Nanobody substitutions against a LYR motif protein

The target was a LYR motif-containing protein from flowering plants (Mesangiospermae), or possibly one domain of it. Its site was mostly helical, with nonpolar side chains, several charged residues and contributions from loops.

Target sequence: MRGGLIWATADDLAKNRGRVLSLYRQILRSLNSPALPFSLAVRLQKKAEVRAMFMLGSEEQSLHNIQDLIDAAEYSLSVLRKGEIP

Starting nanobody: QVQLQESGGGLVQPGSSLRLSCAASGFAFKVRAMHWVRQAPGKGPEWVSSISAVGGITNYATSVKGRFSISRDNPSKTLYLQMNSLRPEDSAVYYCAREKLLGFLPSPSYIAYRGQGTQVTVSS

Modelled complex:
């Protein structure tokens, strides 16, 4: 488990940890879907960006910003699953 | 709350350069994809450029490719657009914008927030 994948304050740490890890894994898995119109190179680049962003998101301390990031991750996952990629 | 403030517009001659800046606050800038959109008088909004959160993925409208360069500085929460070889048809209000998606999927279709804009006027 990579350090820095948790988007939480101390008060919300246990609650958010499982959700953030689940979203992280689901997004990475969804990027492998053959239904998406991505080349291997593009998939690898997007996976690298996902890993970097979840690491950076762990530095966020504002509850509002953390919830916004979780909402954005959930919305992104729904877009990946629908195949509605830009 | 999301706040985006554009600056750096002005009146310039054709062939000139300008650098637009966008100061961001109220969200985790470094994990969101960012966009530039412009709107000329009497026309609908036109997407100009996008950049992923880490900055590894950039895209440009065909009308500006090769002349404009998008960049970001995540520590200062600032988005930039370097505009070179400006033409009169580049005249517009330029908006910086944030999308609803997490920043590994830059997609203009999901733009949800934009600033008040900065005017760029290119005339001889």
């Amino acid at each position: 488990m990579r350090g820095g994948l948790i988007w939480a304050t101390a008060d919300d740490l246990a609650k958010n940890r499982g959700r953030v890890l689940s979203l992280y894994r689901q997004i990475l898995r969804s990027l492998n879907s053959p239904a998406l119109p991505f080349s291997l190179a593009v998939r690898l680049q997007k996976k690298a960006e996902v890993r970097a962003m979840f690491m950076l998101g762990s530095e966020e301390q504002s509850l509002h910003n953390i919830q916004d990031l979780i909402d954005a991750a959930e919305y992104s996952l729904s877009v990946l699953r629908k195949g509605e990629i830009p | 709350q999301v706040q985006l403030q554009e600056s750096g517009g002005g009146l310039v001659q054709p062939g000139s350069s300008l650098r637009l800046s966008c100061a961001a606050s109220g969200f985790a800038f470094k994990v969101r994809a960012m966009h530039w959109v412009r709107q000329a008088p009497g026309k609908g909004p036109e997407w100009v450029s996008s950049i992923s959160a880490v900055g590894g993925i950039t895209n440009y409208a065909t009308s500006v490719k090769g002349r404009f360069s998008i960049s970001r500085d995540n520590p200062s929460k600032t988005l930039y657009l370097q505009m070179n070889s400006l033409r009169p048809e580049d005249s517009a209000v330029y908006y910086c914008a944030r999308e609803k998606l997490l920043g590994f999927l830059p997609s203009p279709s999901y733009i949800a927030y934009r600033g008040q804009g900065t005017q760029v006027t290119v005339s001889s």

Numbering ran sequentially along each chain, without an antibody scheme. All structures and outcomes were computed predictions, and none was measured at the bench.

At the start, the binder's CDR1 lay against target M53, L56 and L69, and CDR2 met target E49. In CDR3, L102 touched target F54, A72 and A73, while F104 sat among target I27, L31, V50, M53 and L80. This design was the first lead.

1. With S52N in CDR2, the binder was predicted to bind about as strongly as before. Asparagine kept the hydrogen bond that serine had made to target E49, so one small polar group apparently stood in for another. The substitution was not retained.

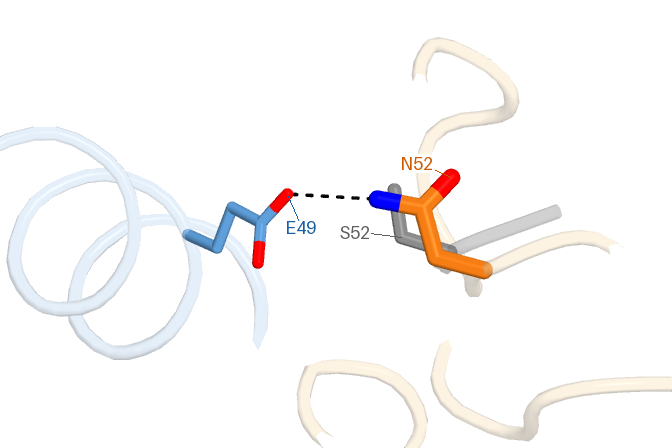
Binder S52N beside target E49, with the old side chain gray, the new one orange and the target blue. Dashes in these pictures mark polar contacts in a single prediction; the text goes by what most predictions agree on, which may be fewer bonds.

2. Predicted affinity for the CDR3 mutant L101Y/L102W went down. Y101 still met target Y75 and added S76, while W102 added target M53 to leucine's contacts. However, binder K30, L105 and Y110 lost contact with target L56, K46 and V79, respectively. The larger rings may have displaced their neighbors, though neither could be blamed alone. The current lead stood.

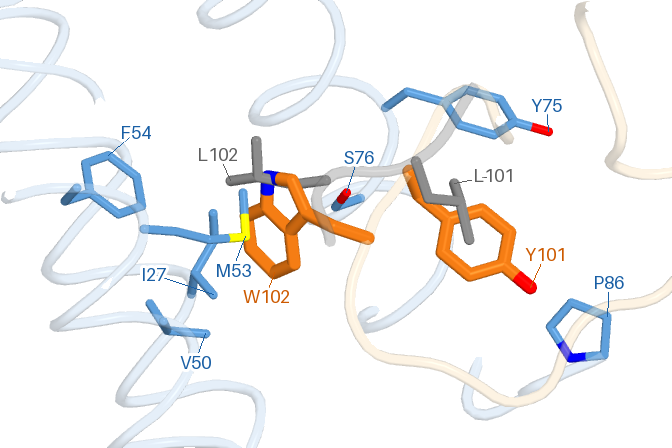
Binder L101Y and L102W with target M53, F54, Y75, S76 and nearby residues.

3. When it came to G56A in CDR2, modelled binding stayed about where it was. Glycine and alanine both only grazed target Q45 and E49. New backbone hydrogen bonds from binder A53 and V54 to target E49 brought no evident benefit, and glycine was kept.

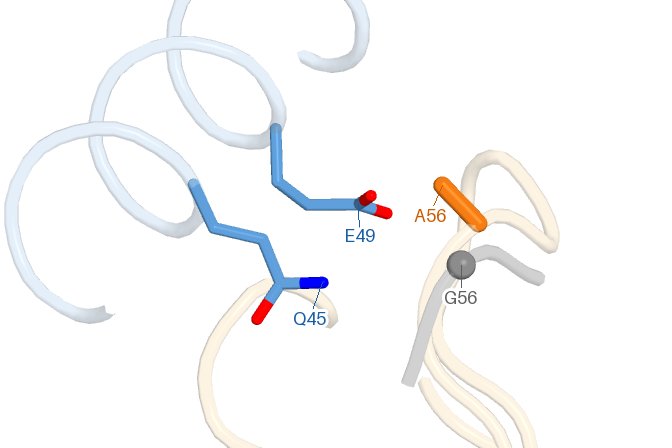
Binder G56A near target Q45 and E49.

4. The L101G mutant's predicted engagement with the target intensified. Leucine had rested against target Y75, whereas glycine made little contact. Nearby, binder F104 gained target E49, and binder L105 exchanged target K46 for F38 and V79, although binder K30 and Y110 lost contacts. Removing the side chain may have let CDR3 settle more comfortably. This mutant became the current lead.

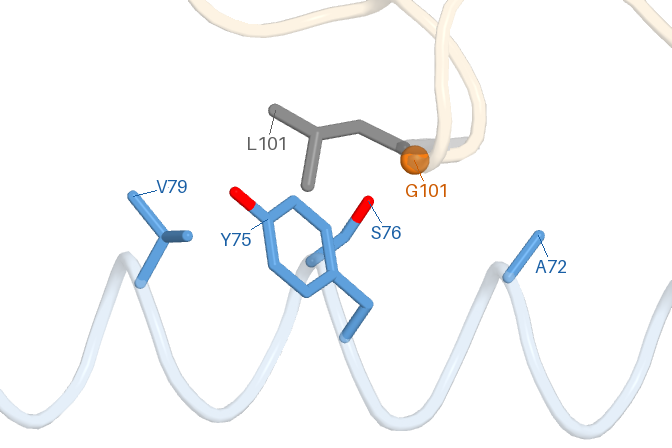
Binder L101G with target A72, Y75, S76 and V79.

5. With A28F in CDR1 and K100R in CDR3, the binder was expected to bind more strongly. Alanine had touched only target L69. Phenylalanine also reached target L56, G57, E60, N65 and D68, with a backbone hydrogen bond to D68. R100 stayed against target Y75 and formed a salt bridge with target D71, while binder K30 and R98 lost theirs. The ring's broad coverage was a plausible cause, but this mutant could not separate the substitutions. Both were carried forward.

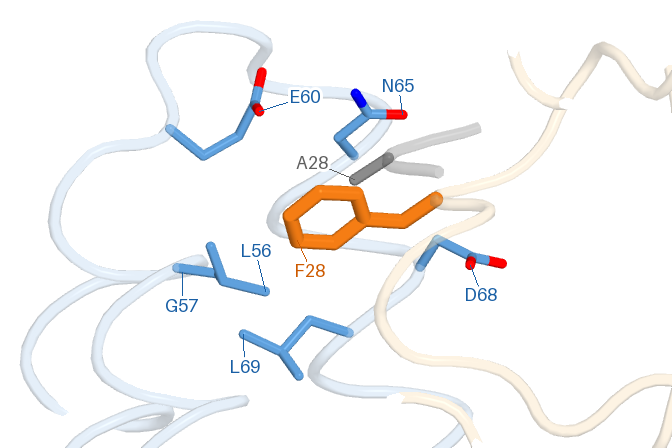
Binder A28F among target L56, G57, E60, N65, D68 and L69.

6. Predicted affinity for G26N in CDR1 stayed about the same. The position went from brushing target H64 to making a backbone hydrogen bond with it, while binder R100 lost its salt bridge to target D71. These changes may have cancelled or simply mattered little. The current lead was unchanged.

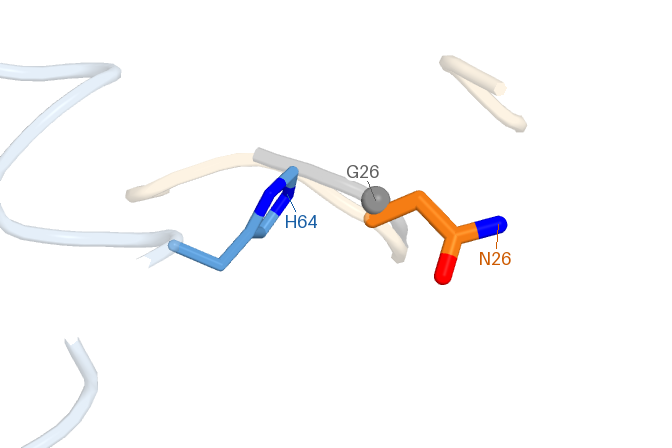
Binder G26N next to target H64.

7. For F104W in CDR3, computed binding got far worse. Tryptophan kept much of phenylalanine's nonpolar environment and the backbone hydrogen bond to target K46, but lost packing against target K46, E49 and M53. Binder V31 also parted from target M53. The pocket seemed to fit a single ring better than the larger indole, and F104 stayed.

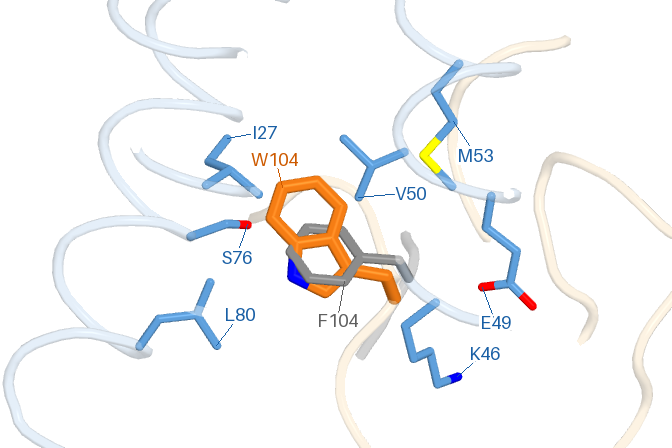
Binder F104W amid target I27, K46, E49, V50, M53, S76 and L80.

8. The F27R/F104E mutant's predicted engagement faded sharply. No reliable binding arrangement emerged, so its contacts could not be read. Binder F27 in CDR1 had only skirted the target, whereas F104 had filled a largely nonpolar pocket. Burying a carboxylate there would probably be costly, though F27R may also have contributed. Both were discarded.

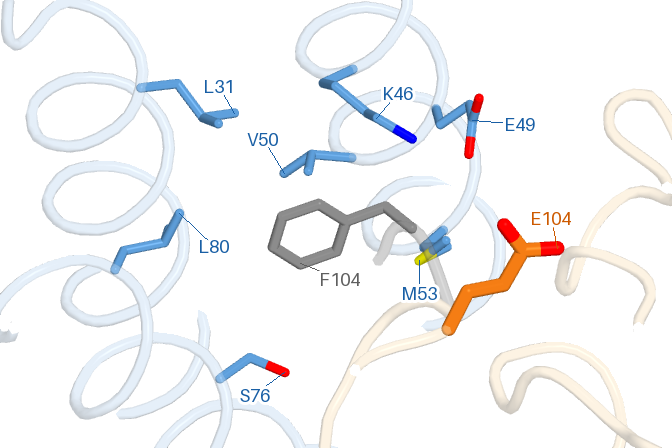
Binder F104E laid onto the earlier design's pose, with target L31, V50, M53, L80 and their neighbors.

9. With K30G in CDR1, the binder was predicted to bind more strongly. Lysine's contact with target L56 disappeared, and glycine only skimmed target M53. Meanwhile, binder S52 gained a hydrogen bond to target E49, and binder V54 and I57 closed against the same residue, although some CDR3 contacts lapsed. The benefit may have come indirectly, through better seating of CDR2. K30G joined the current lead.

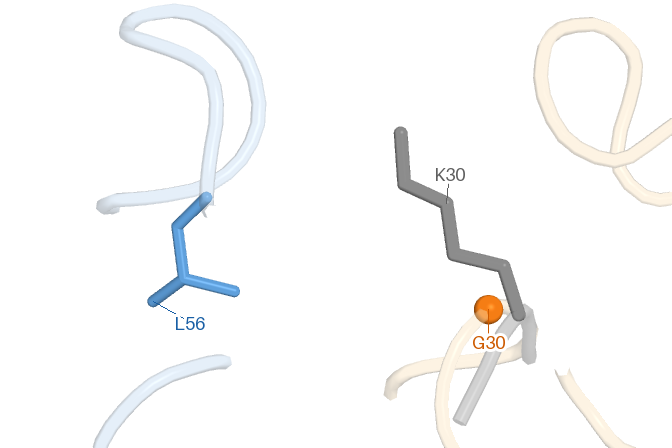
Binder K30G beside target L56.

10. Predicted affinity for V54Y/L102Y went down steeply. In CDR2, Y54 traded target M53 for L56. In CDR3, Y102 reached target L69 and hydrogen-bonded to its backbone. Binder F28, however, lost target E60 and N65, along with its hydrogen bond to target D68. One or both tyrosines may have pushed CDR1 out of place, and neither was kept.

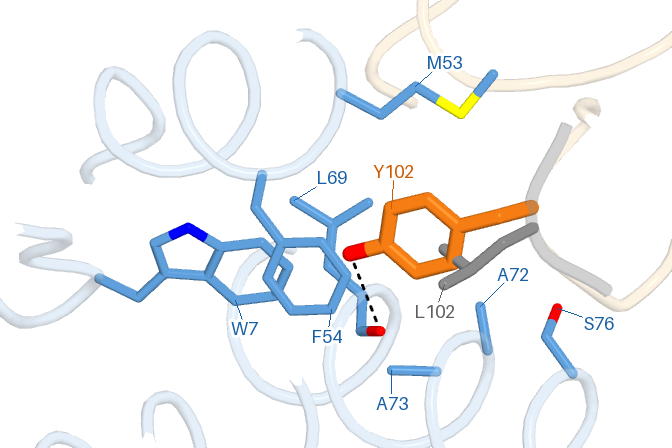
Binder L102Y with target M53, F54, L69, A72, A73 and surrounding residues.

11. As for G26H/S109V, modelled binding remained roughly level. H26 in CDR1 made a backbone hydrogen bond to target H64, as asparagine had, and V109 in CDR3 leaned on target P86 just as serine did. Both positions appeared tolerant, and the current lead stood.

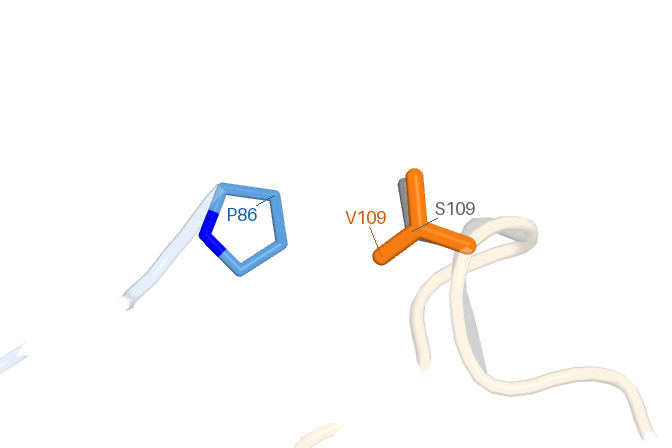
Binder S109V against target P86.

12. The S52K mutant's predicted engagement fell away markedly. Lysine replaced serine's hydrogen bond to target E49 with a salt bridge, but also brought its positive charge close to target K46. Binder F28 lost its hold on target N65 and D68. Repulsion and extra length probably outweighed the new ion pair, and serine was retained.

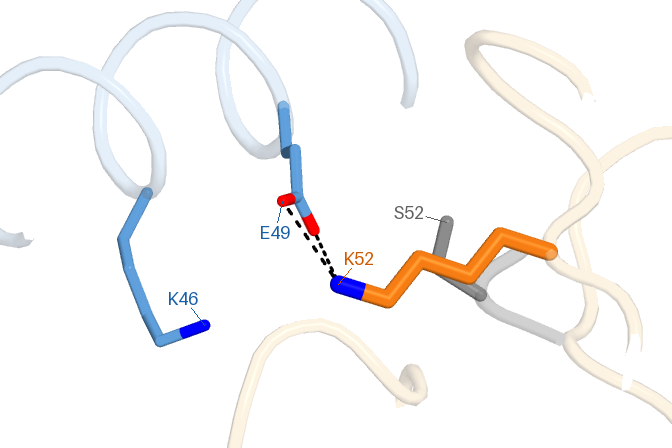
Binder S52K with target K46 and E49.

13. With the reversion F28A, the binder was expected to bind far less strongly. The backbone hydrogen bond to target D68 survived, but packing against target L56, E60, N65 and D68 vanished. Because binder R100 was still present, this isolated the ring's value and suggested that it had driven much of the gain in mutant 5. F28 remained.

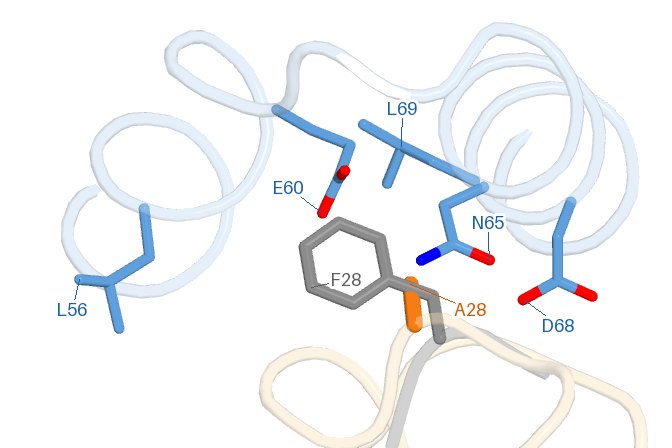
Binder F28A facing target L56, E60, N65, D68 and L69.

14. Predicted affinity for the CDR2 mutant S52R/A53D dropped a long way. R52 formed a salt bridge with target E49, D53 lost even alanine's faint contact, and binder I57 came away from target Q45 and E49. A long cation at 52 again looked unsuitable, but an aspartate near target E49 could also have been repelled. The pair was dropped.

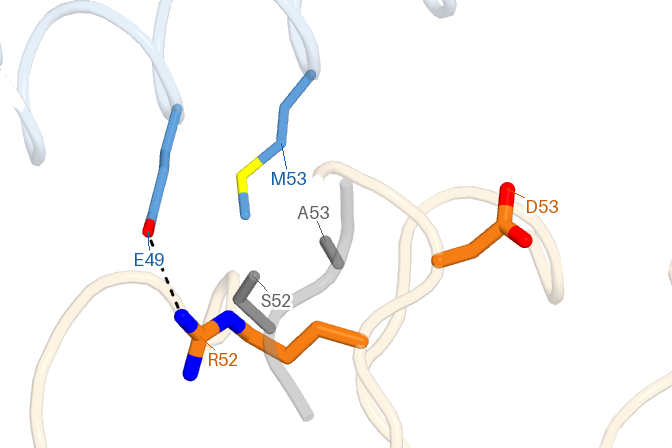
Binder S52R and A53D near target E49 and M53.

15. In the case of F104V/Y110R in CDR3, computed binding got worse. Valine held target K46, V50 and M53 but no longer reached I27, S76 or L80. R110 preserved tyrosine's contacts with target V79, P86 and the E84 backbone, and added target Y75. An underfilled pocket seemed the likelier cause, although neither substitution was tested alone. The current lead was kept.

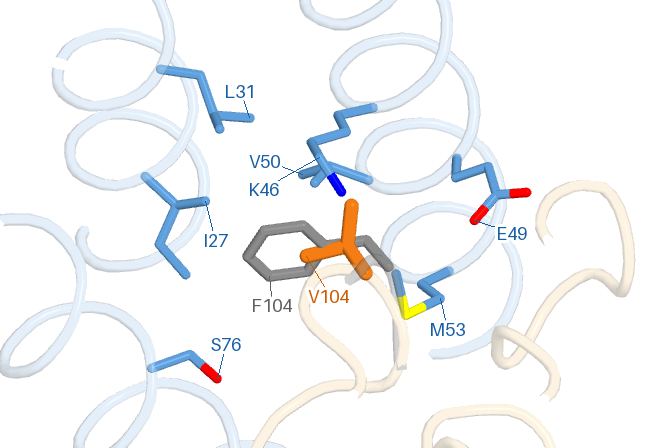
Binder F104V among target I27, L31, K46, E49, V50, M53 and S76.

16. The S52T mutant's predicted engagement remained about steady. Threonine lost the hydrogen bond to target E49, and binder V54 and I57 also withdrew from that residue, while binder F104 gained contact with it. The hydrogen bond therefore seemed dispensable when the side chain stayed small and neutral. The substitution was not adopted.

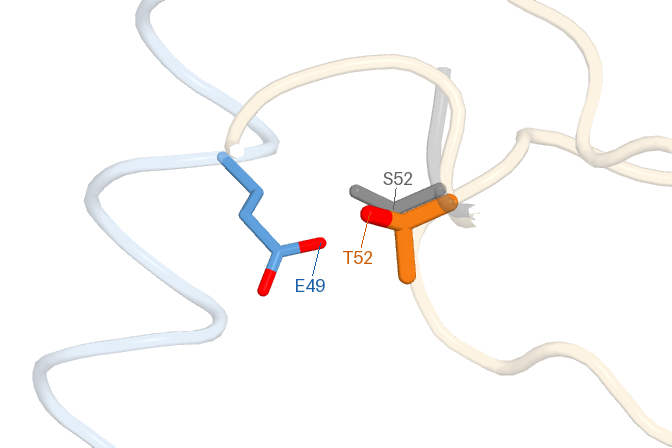
Binder S52T beside target E49.

17. With A53H in CDR2, the binder was predicted to bind less strongly. Histidine pressed against target E49 and M53, which alanine had scarcely reached. However, binder S52 lost its hydrogen bond, and binder V54 lost target E49 and A52. The ring may have crowded the rest of the loop, and alanine stayed.

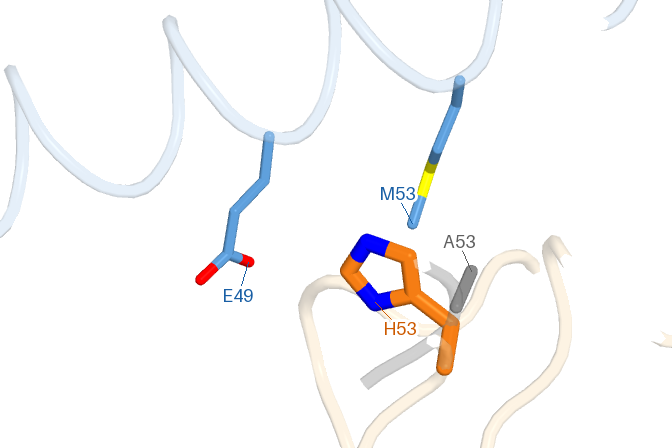
Binder A53H with target E49 and M53.

The best design overall was mutant 9, which carried A28F, K30G, K100R and L101G. Its predicted binding was far better than that of the starting nanobody, and its interface was modelled with confidence.

Final sequence: QVQLQESGGGLVQPGSSLRLSCAASGFFFGVRAMHWVRQAPGKGPEWVSSISAVGGITNYATSVKGRFSISRDNPSKTLYLQMNSLRPEDSAVYYCARERGLGFLPSPSYIAYRGQGTQVTVSS

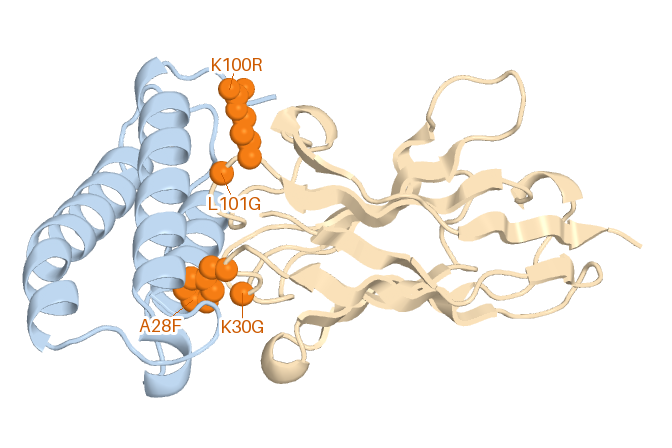
The whole final complex, with the target pale blue, the binder pale orange and side chains that differ from the start as orange spheres.

The predictions favored a binder anchored by phenylalanines at 28 and 104. F28 spread across target L56, E60, N65 and D68, and F104 filled the pocket lined by target I27, V50, M53 and L80. Leucine suited binder position 102, against target F54, A72 and A73. Around these, binder R32 paired with target D68, and binder Y110 covered target V79 and P86. Small residues were favored nearby: glycine at binder positions 30 and 101, alanine at 53, and a compact neutral side chain such as serine, asparagine or threonine at 52.

The predictions disfavored removing the ring at binder position 28, enlarging the one at 104, or placing lysine at 52 or histidine at 53. Paired substitutions also argued, less directly, against a small or charged residue at 104 and large aromatics at 102. Extra salt bridges and hydrogen bonds did not reliably improve predicted binding, which appeared to depend more on side chains sized to let all three loops sit on the target together.